Biochemist: Which surface does this binder cover? The target is a DUF2835 domain-containing protein from Gammaproteobacteria, and the binder is a nanobody. I number both sequentially along the chains shown, not by an antibody scheme.
Target sequence: MRDYILDLFITPEELLRYYSGEVVTVVARSRSGVTVRFAARHLRKHVTSSGIRGTFRLTTDDQNRFIALDSL
Starting nanobody: QVQLQESGGGLVQPGGSLRLSCSASGSGFSIIAMGWYRQALGKQRELVANIGRDGSTKYIDSVKGRFTISRDNAKNMVYLQMNSLKPEDTAVYFCNALVIYKGSPLLEIRYWGQGTQVTVSS

Folding the sequences together gives this model.
């Protein structure tokens, strides 16, 4: 199990791109400086009227496959 | 926002040729890849051909040797030259682009055109 701490900030205006297209992949840099990629479907449950704002924990297995994305 | 506009569809006899074109317009994005998908009546949309920023291409087996995808990066255009057309190529052909917008995080977003009808019939 590996954890990555992500600070994500997507404004409501940026999220409008969801409505005009299909978000496929999120590419983020963790606090430890590691670039991580995960399928955008895992971000959808964290969308609010204020967009995406906050700190998240991405959990992967030892082969960097997605396990969970949790709001902190 | 990205807007995709297809052109070049139509009615053609078996063995004929068509050239599809697609332009991408808008600002604030970088295009990673462009491609063509098709959807026949009653079927799911399927990949036909894809071309990356580096010029690398991918085709489904049923079109290899008959279709050629090409790209003009300066004009944000993608083309599909379709030769030796068969009735089973009949479908709505959709232009597709995979783009990146700057941000934290970066989002890779797929956009679709409205489609252009290709009909191969006697």
């Amino acid at each position: 199990m590996r954890d990555y701490i992500l600070d994500l900030f997507i404004t409501p205006e940026e999220l409008l791109r969801y409505y005009s297209g299909e978000v496929v992949t999120v590419v983020a840099r963790s606090r430890s400086g590691v670039t991580v990629r995960f399928a955008a479907r895992h971000l959808r449950k964290h969308v609010t009227s204020s967009g995406i704002r906050g700190t998240f924990r991405l959990t992967t297995d030892d082969q960097n496959r997605f396990i969970a994305l949790d709001s902190l | 926002q990205v807007q995709l506009q297809e052109s070049g569809g139509g009615l053609v006899q078996p063995g004929g040729s068509l050239r599809l074109s697609c332009s991408a317009s808008g600002s604030g994005f970088s295009i990673i890849a462009m491609g063509w998908y098709r959807q026949a009546l009653g079927k799911q949309r399927e990949l036909v051909a894809n071309i990356g920023r580096d010029g690398s291409t991918k085709y489904i087996d049923s079109v290899k040797g008959r279709f050629t995808i090409s790209r003009d990066n300066a004009k944000n255009m993608v083309y599909l030259q379709m030769n030796s057309l068969k009735p089973e190529d009949t479908a709505v052909y959709f232009c597709n682009a995979l783009v990146i917008y700057k941000g934290s995080p970066l989002l890779e977003i797929r956009y679709w055109g409205q489609g252009t009808q290709v009909t191969v019939s006697s």

Structural biologist: It covers a largely greasy patch on two of the target's strands, residues 7 to 10 and 22 to 28, bordered by a helix carrying Arg17, Tyr18 and Ser20. Arg37 adds a positive charge. Nearly all the contacts come from the binder's third loop, CDR3. Its backbone pairs with target Phe9, Glu22, Val24, Thr25 and Val27, while Pro105, Leu107 and Ile109 supply nonpolar side chains. Everything here is computed, the structures as well as the changes in binding; none of it has been measured.

Biochemist: Start with two CDR3 swaps, Pro105 to Phe and Glu108 to Trp. Is binding to the target diminished in that variant?

Structural biologist: Yes, the prediction is a large loss. In the starting design, Pro105 rests on target Leu8, Ile10, Val26 and Ala28. Glu108 forms a salt bridge with Arg37, packs against Thr25 and Val27, and pairs through its backbone with Val24 and Thr25. The model cannot place the new side chains reliably. One likely factor is that neutral Trp cannot replace the charge pairing with Arg37, though the two swaps aren't separated.

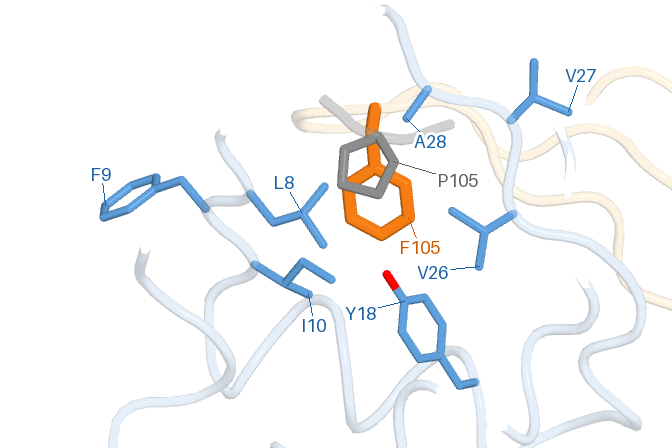
Pro105 to Phe, with the old side chain gray, the new one orange and target residues, including Leu8, Ile10, Val26 and Ala28, blue. Dashes in these pictures mark polar contacts in a single prediction; the text goes by what most predictions agree on, which may be fewer bonds.

Biochemist: Now back to the starting design, with Ser104 to Trp, Pro105 to Met and Leu106 to Met. A colleague thinks this variant binds more poorly than the running best. Is that true?

Structural biologist: Your colleague is right, as far as the prediction goes: binding is weaker. Ser104 originally pairs backbone to backbone with target Phe9. Trp104 packs on Phe9 instead, and its backbone bonds to Glu14. Met105 gains Phe9 but loses Ala28, while Met106 keeps both the backbone pairing and the packing on Val27 that Leu106 had. Perhaps Trp is simply too bulky at 104 to leave the local pairing intact.

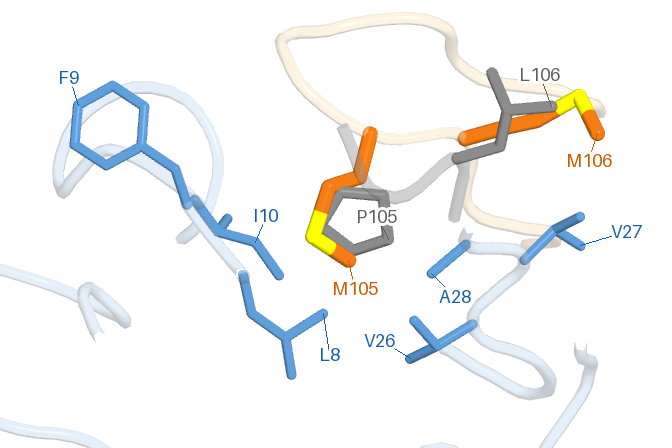
Pro105 to Met and Leu106 to Met, shown with target residues including Leu8, Phe9, Ile10, Val26 and Val27.

Biochemist: Would Ser104 to Arg with Pro105 to Met strengthen how the binder grips the target?

Structural biologist: No, the grip is predicted to weaken. Arg104 packs on target Phe9 but gives up Ser104's backbone pairing there. Met105 touches Leu8, Phe9 and Ile10, losing Val26 and Ala28. Arg is also much larger than Ser, so size at 104 may again be the problem, but Met105 could share the blame.

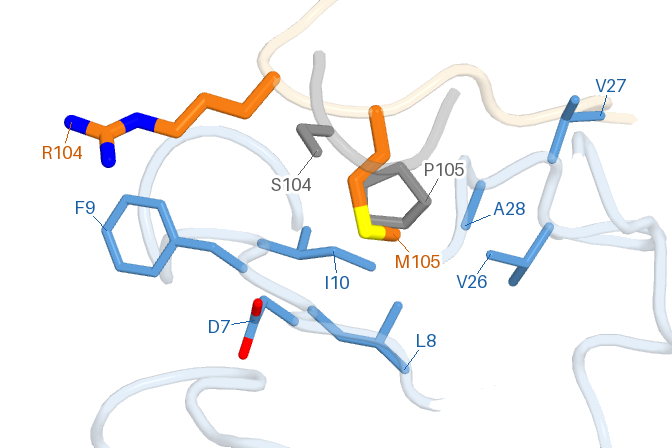
Ser104 to Arg and Pro105 to Met, shown with target residues including Asp7, Leu8, Phe9 and Ile10.

Biochemist: Further along the loop, how's binding affected by Leu107 to His, Arg110 to Tyr and Tyr111 to Asp together?

Structural biologist: Very negatively, according to the prediction. Leu107 starts out packed among target Ile10, Val23 and Val26. Arg110 pairs through its backbone with Glu22, and Tyr111 lies on Ser20 and Gly21. None of the replacements gets a reliable placement. His is more polar than Leu, which probably suits that greasy pocket badly, but the other two swaps may contribute.

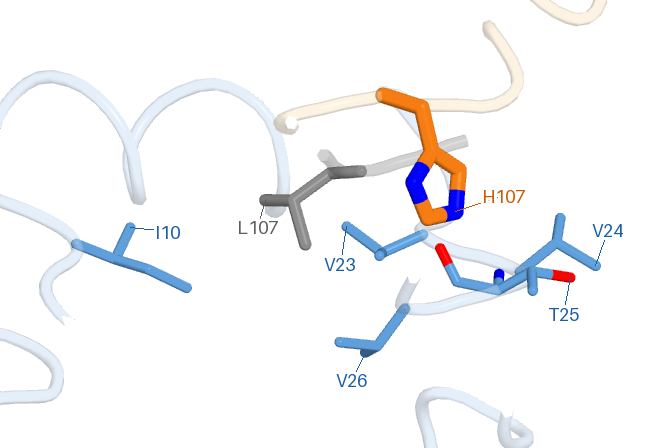
Leu107 to His, laid onto the earlier design's pose, near target Ile10, Val23, Val24, Thr25 and Val26.

Biochemist: If we make Tyr101 to Ser and Tyr111 to Arg, do we lose affinity?

Structural biologist: Yes, a great deal of it in the prediction. Tyr101 packs on target Arg17 and Tyr111 on Ser20 and Gly21, whereas the new side chains have no dependable position. Ser is probably too small to cover Arg17 as Tyr does. What Arg111 contributes can't be singled out.

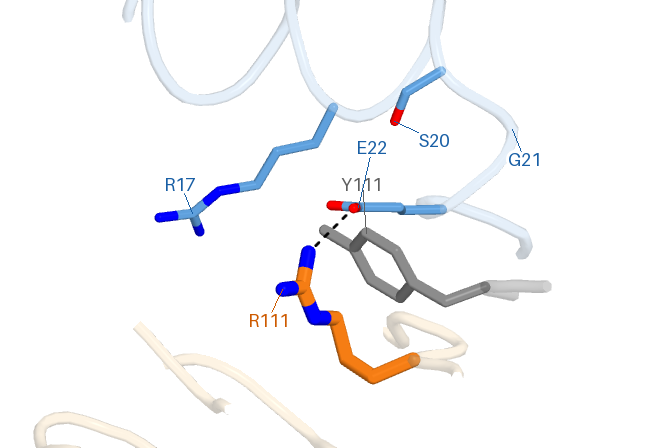
Tyr111 to Arg, shown with target Arg17, Ser20, Gly21 and Glu22.

Biochemist: Is binding diminished with Ser104 to Thr and Tyr111 to Gly?

Structural biologist: Yes, it is predicted to be weaker. Thr104 keeps the backbone pairing with target Phe9, but Gly111 has no lasting contact where Tyr111 packed on Ser20 and Gly21. The whole pose shifts, and Leu107 loses Val23 while Ile109 loses Glu22. The likeliest reason is that Gly has no side chain with which to hold that end of the loop.

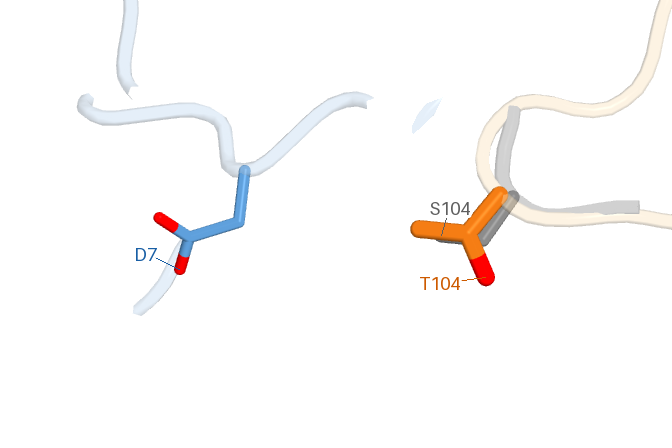
Ser104 to Thr, shown with target Asp7.

Biochemist: My colleague also expects Pro105 to Val with Leu106 to Asn to bind more poorly than the running best, which is still the starting design. Do you agree?

Structural biologist: I do; the predicted binding is weaker. Val105 reaches only target Ile10 and Val26, missing Leu8 and Ala28. Asn106 keeps Leu106's backbone pairing and packing on Val27. Nearby, Ser104 trades its backbone pairing with Phe9 for a side-chain bond to Phe9's backbone and some packing, and Leu107 loses Ile10 and Val23. The shrinking nonpolar contact plausibly explains the loss.

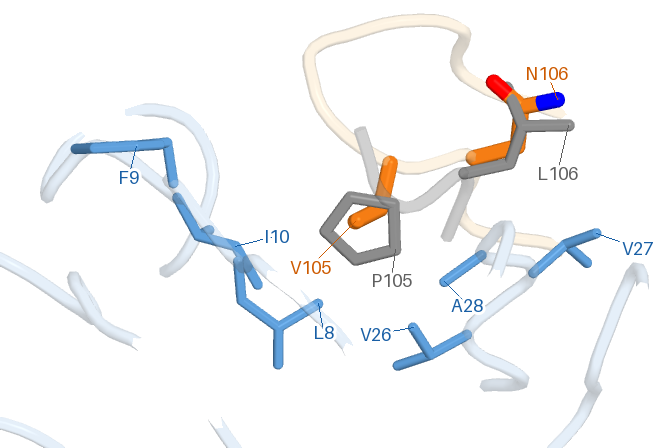
Pro105 to Val and Leu106 to Asn, shown with target residues including Leu8, Ile10, Val26, Val27 and Ala28.

Biochemist: Would Ile109 to Asp and Arg110 to Tyr strengthen the grip?

Structural biologist: No, they are predicted to weaken it badly. Ile109 packs on target Gly21, Glu22 and Val23, and Arg110's backbone pairs with Glu22. Neither new residue can be placed with confidence. Asp109 would bring a negative charge close to Glu22, so repulsion is a reasonable suspicion, although Tyr110 changes at the same time.

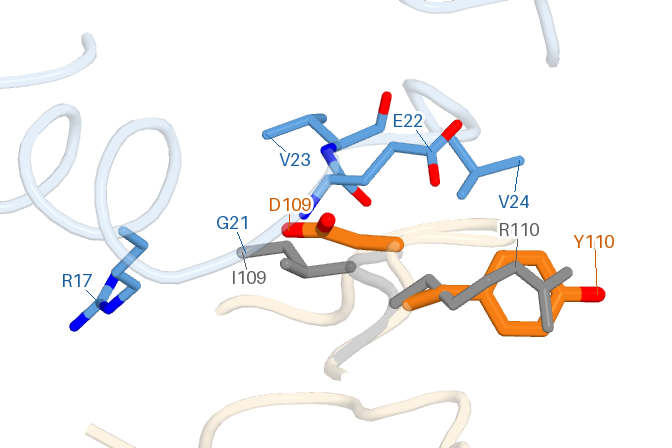
Ile109 to Asp and Arg110 to Tyr, laid onto the earlier design's pose, near target Arg17, Gly21, Glu22, Val23 and Val24.

Biochemist: And how's binding affected by Ser104 to Asn with Ile109 to Val?

Structural biologist: Positively: the prediction is stronger binding, so both swaps carry forward into a new running best. Asn104 keeps the backbone pairing with target Phe9, and its side chain adds a hydrogen bond to the backbone of Asp7. Val109 keeps Gly21, Glu22 and Val23 and picks up Tyr18. Asn's polar side chain, able to make that extra bond, may be what helps, but neither swap is tested alone.

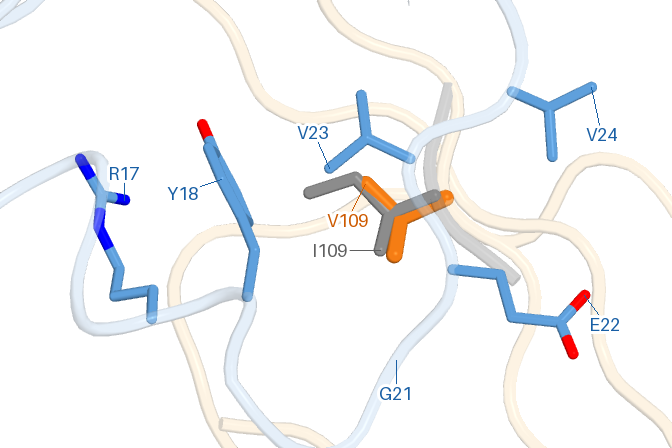
Ile109 to Val, shown with target residues including Tyr18, Gly21, Glu22 and Val23.

Biochemist: Building on Asn104 and Val109, if we make Tyr101 to Ile and Val109 to Leu, do we lose affinity?

Structural biologist: Yes, affinity is predicted to fall sharply. Tyr101 now packs on both target Arg17 and Tyr18, but Ile101 holds only Tyr18. Leu109 touches the same four residues as Val109, yet Asn104 loses its backbone pairing with Phe9. Ile lacks the aromatic ring that Tyr lays against Arg17, which may matter, though the contacts hardly account for so large a drop.

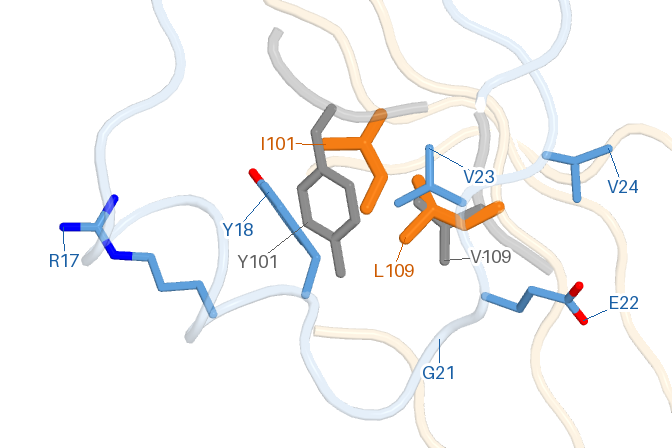
Tyr101 to Ile and Val109 to Leu, shown with target residues including Arg17, Tyr18, Gly21, Glu22 and Val23.

Biochemist: Gly28 is in CDR1, away from the main contacts. Is binding diminished when Gly28 to Asn is paired with Tyr111 to Glu?

Structural biologist: Yes, by a large margin in the prediction. Position 28 has no steady contact with the target before or after. Tyr111 packs on Ser20 and Gly21, while Glu111 just grazes Gly21. Losing the broad aromatic ring is the more visible change, but the pairing leaves some doubt about the cause.

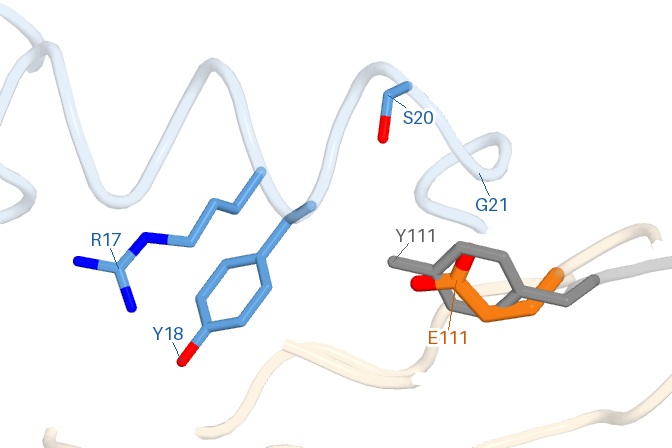
Tyr111 to Glu, shown with target Arg17, Tyr18, Ser20 and Gly21.

Biochemist: Next come Tyr101 to Phe, Lys102 to Arg and Leu106 to Asp. My colleague predicts poorer binding than the running best. Is that so?

Structural biologist: No, this variant is predicted to bind more strongly, and all three swaps are kept in the new running best. Phe101 still packs on target Arg17 and Tyr18. Residue 102 has no steady contact either way. Asp106 keeps the backbone pairing with Val27 but drops Leu106's packing, and Leu107 loses Ile10. The contacts therefore don't explain the gain. They suggest only that Tyr101's hydroxyl and Leu106's greasy side chain are dispensable.

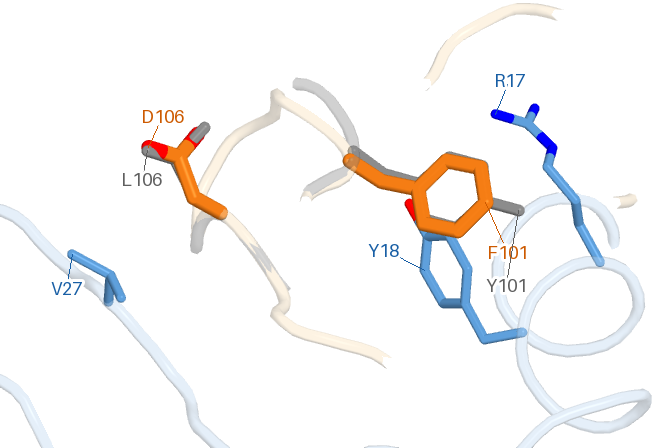
Tyr101 to Phe and Leu106 to Asp, shown with target Arg17, Tyr18 and Val27.

Biochemist: On top of those, would Leu98 to Ala and Tyr111 to Trp strengthen the grip?

Structural biologist: No, the model predicts a much weaker one. Leu98 makes only marginal contact with target Val24, and Ala98 makes none. Trp111 packs on Arg17 and Gly21 but leaves Ser20. Leu107 even regains Ile10, and Arg110 packs on Val24. That balance sheet doesn't explain a large loss, and I can't say which swap is responsible.

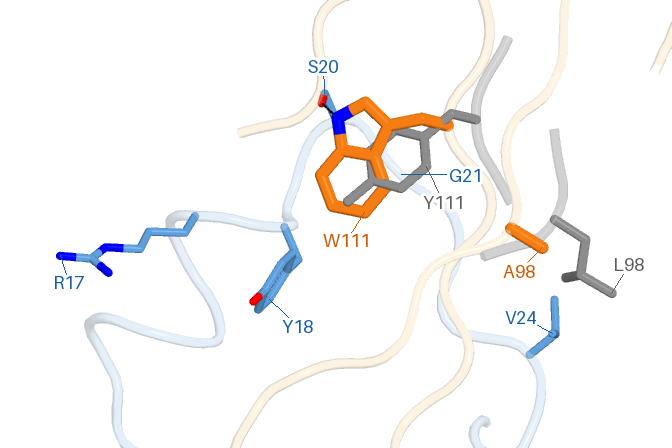
Leu98 to Ala and Tyr111 to Trp, shown with target Arg17, Tyr18, Ser20, Gly21 and Val24.

Biochemist: How's binding affected by Pro105 to Gln and Leu107 to Asn?

Structural biologist: Negatively, and strongly so in the prediction. Pro105 covers target Leu8, Ile10, Val26 and Ala28, and Leu107 now packs on Tyr18, Val23 and Val26. Neither replacement settles into a trustworthy position. Both are polar side chains facing mostly nonpolar neighbors, a probable mismatch.

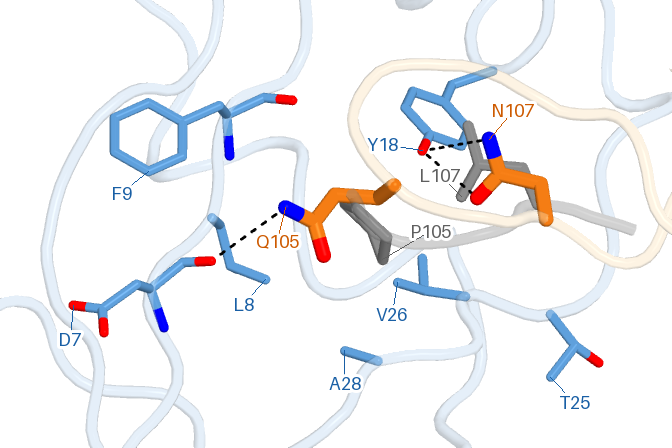
Pro105 to Gln and Leu107 to Asn, shown with target residues including Leu8, Tyr18, Val26 and Ala28.

Biochemist: If we make Asn104 to Gly, Leu107 to Glu and Val109 to Asp, do we lose affinity?

Structural biologist: Yes, a large loss is predicted. Asn104's bonds to target Asp7 and Phe9, Leu107's packing, and Val109's contacts with Gly21, Glu22 and Val23 are all in play, and no replacement is placed reliably. Two acidic side chains in place of greasy ones, with Glu22 nearby, are a likely liability. Gly104's share is unknown.

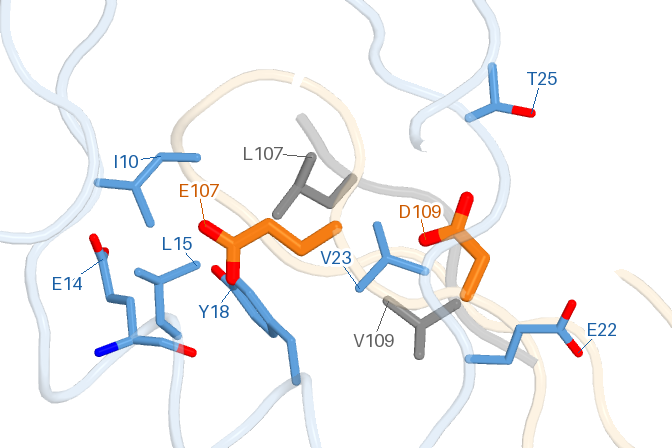
Leu107 to Glu and Val109 to Asp, laid onto the earlier design's pose, near target residues including Ile10, Tyr18, Glu22 and Val23.

Biochemist: Is binding diminished by Pro105 to Val and Leu107 to Ile?

Structural biologist: No, it is predicted to stay about the same, so the running best stands. Val105 keeps target Leu8, Ile10 and Ala28 but loses Val26. Ile107 keeps Tyr18 and Val26, gains Ile10 and loses Val23. Exchanging one nonpolar side chain for another probably preserves most of the greasy contact. Curiously, Asn104 loses its bonds to both Asp7 and Phe9 at no net predicted cost.

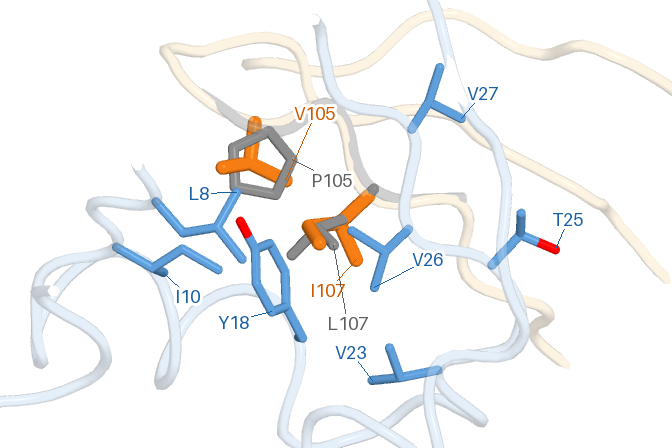
Pro105 to Val and Leu107 to Ile, shown with target residues including Leu8, Ile10, Tyr18, Val23 and Val26.

Biochemist: So which design finishes best?

Structural biologist: The one carrying Phe101, Arg102, Asn104, Asp106 and Val109, which is predicted to bind far better than the starting nanobody.
Final nanobody: QVQLQESGGGLVQPGGSLRLSCSASGSGFSIIAMGWYRQALGKQRELVANIGRDGSTKYIDSVKGRFTISRDNAKNMVYLQMNSLKPEDTAVYFCNALVIFRGNPDLEVRYWGQGTQVTVSS

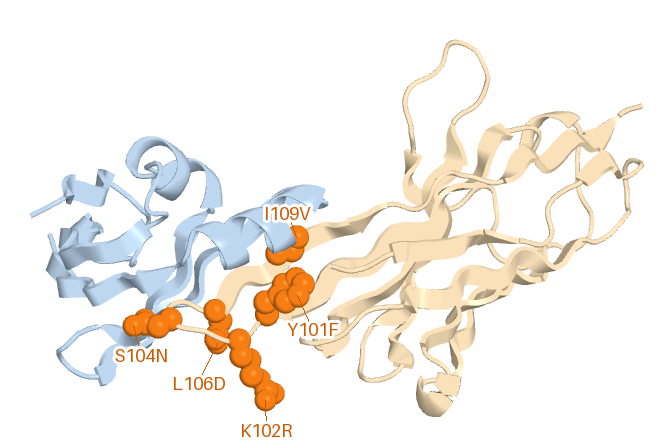
The whole final complex, target pale blue and binder pale orange, with the side chains that differ from the start as orange spheres.

Biochemist: What, then, does this target want from a binder?

Structural biologist: The predictions favor a CDR3 that pairs along the strand from Glu22 to Val27 and fills the greasy patch beside it. Position 107 wants Leu or Ile; His, Asn and Glu all appear in large losses. At 105, Pro is the safe choice. Val gives mixed results, Met appears only in weaker variants, and Phe and Gln only in much weaker ones. Position 109 suits Val or Ile, while Asp, close to target Glu22, is best avoided, and Leu is doubtful.

At 101, an aromatic side chain, Tyr or Phe, suits Arg17 and Tyr18 better than Ser or Ile. Keep Tyr at 111, since every replacement tried there comes with a loss, though always alongside another swap. Keep Glu108 for its salt bridge with Arg37, on the evidence of a single paired test. Asn at 104 looks favorable and bulky Trp or Arg does not, but the value of its hydrogen bonds remains uncertain. Position 106 tolerates Asp, probably because its backbone does the pairing. Above all, avoid putting polar or acidic side chains into the greasy patch at 105, 107 and 109.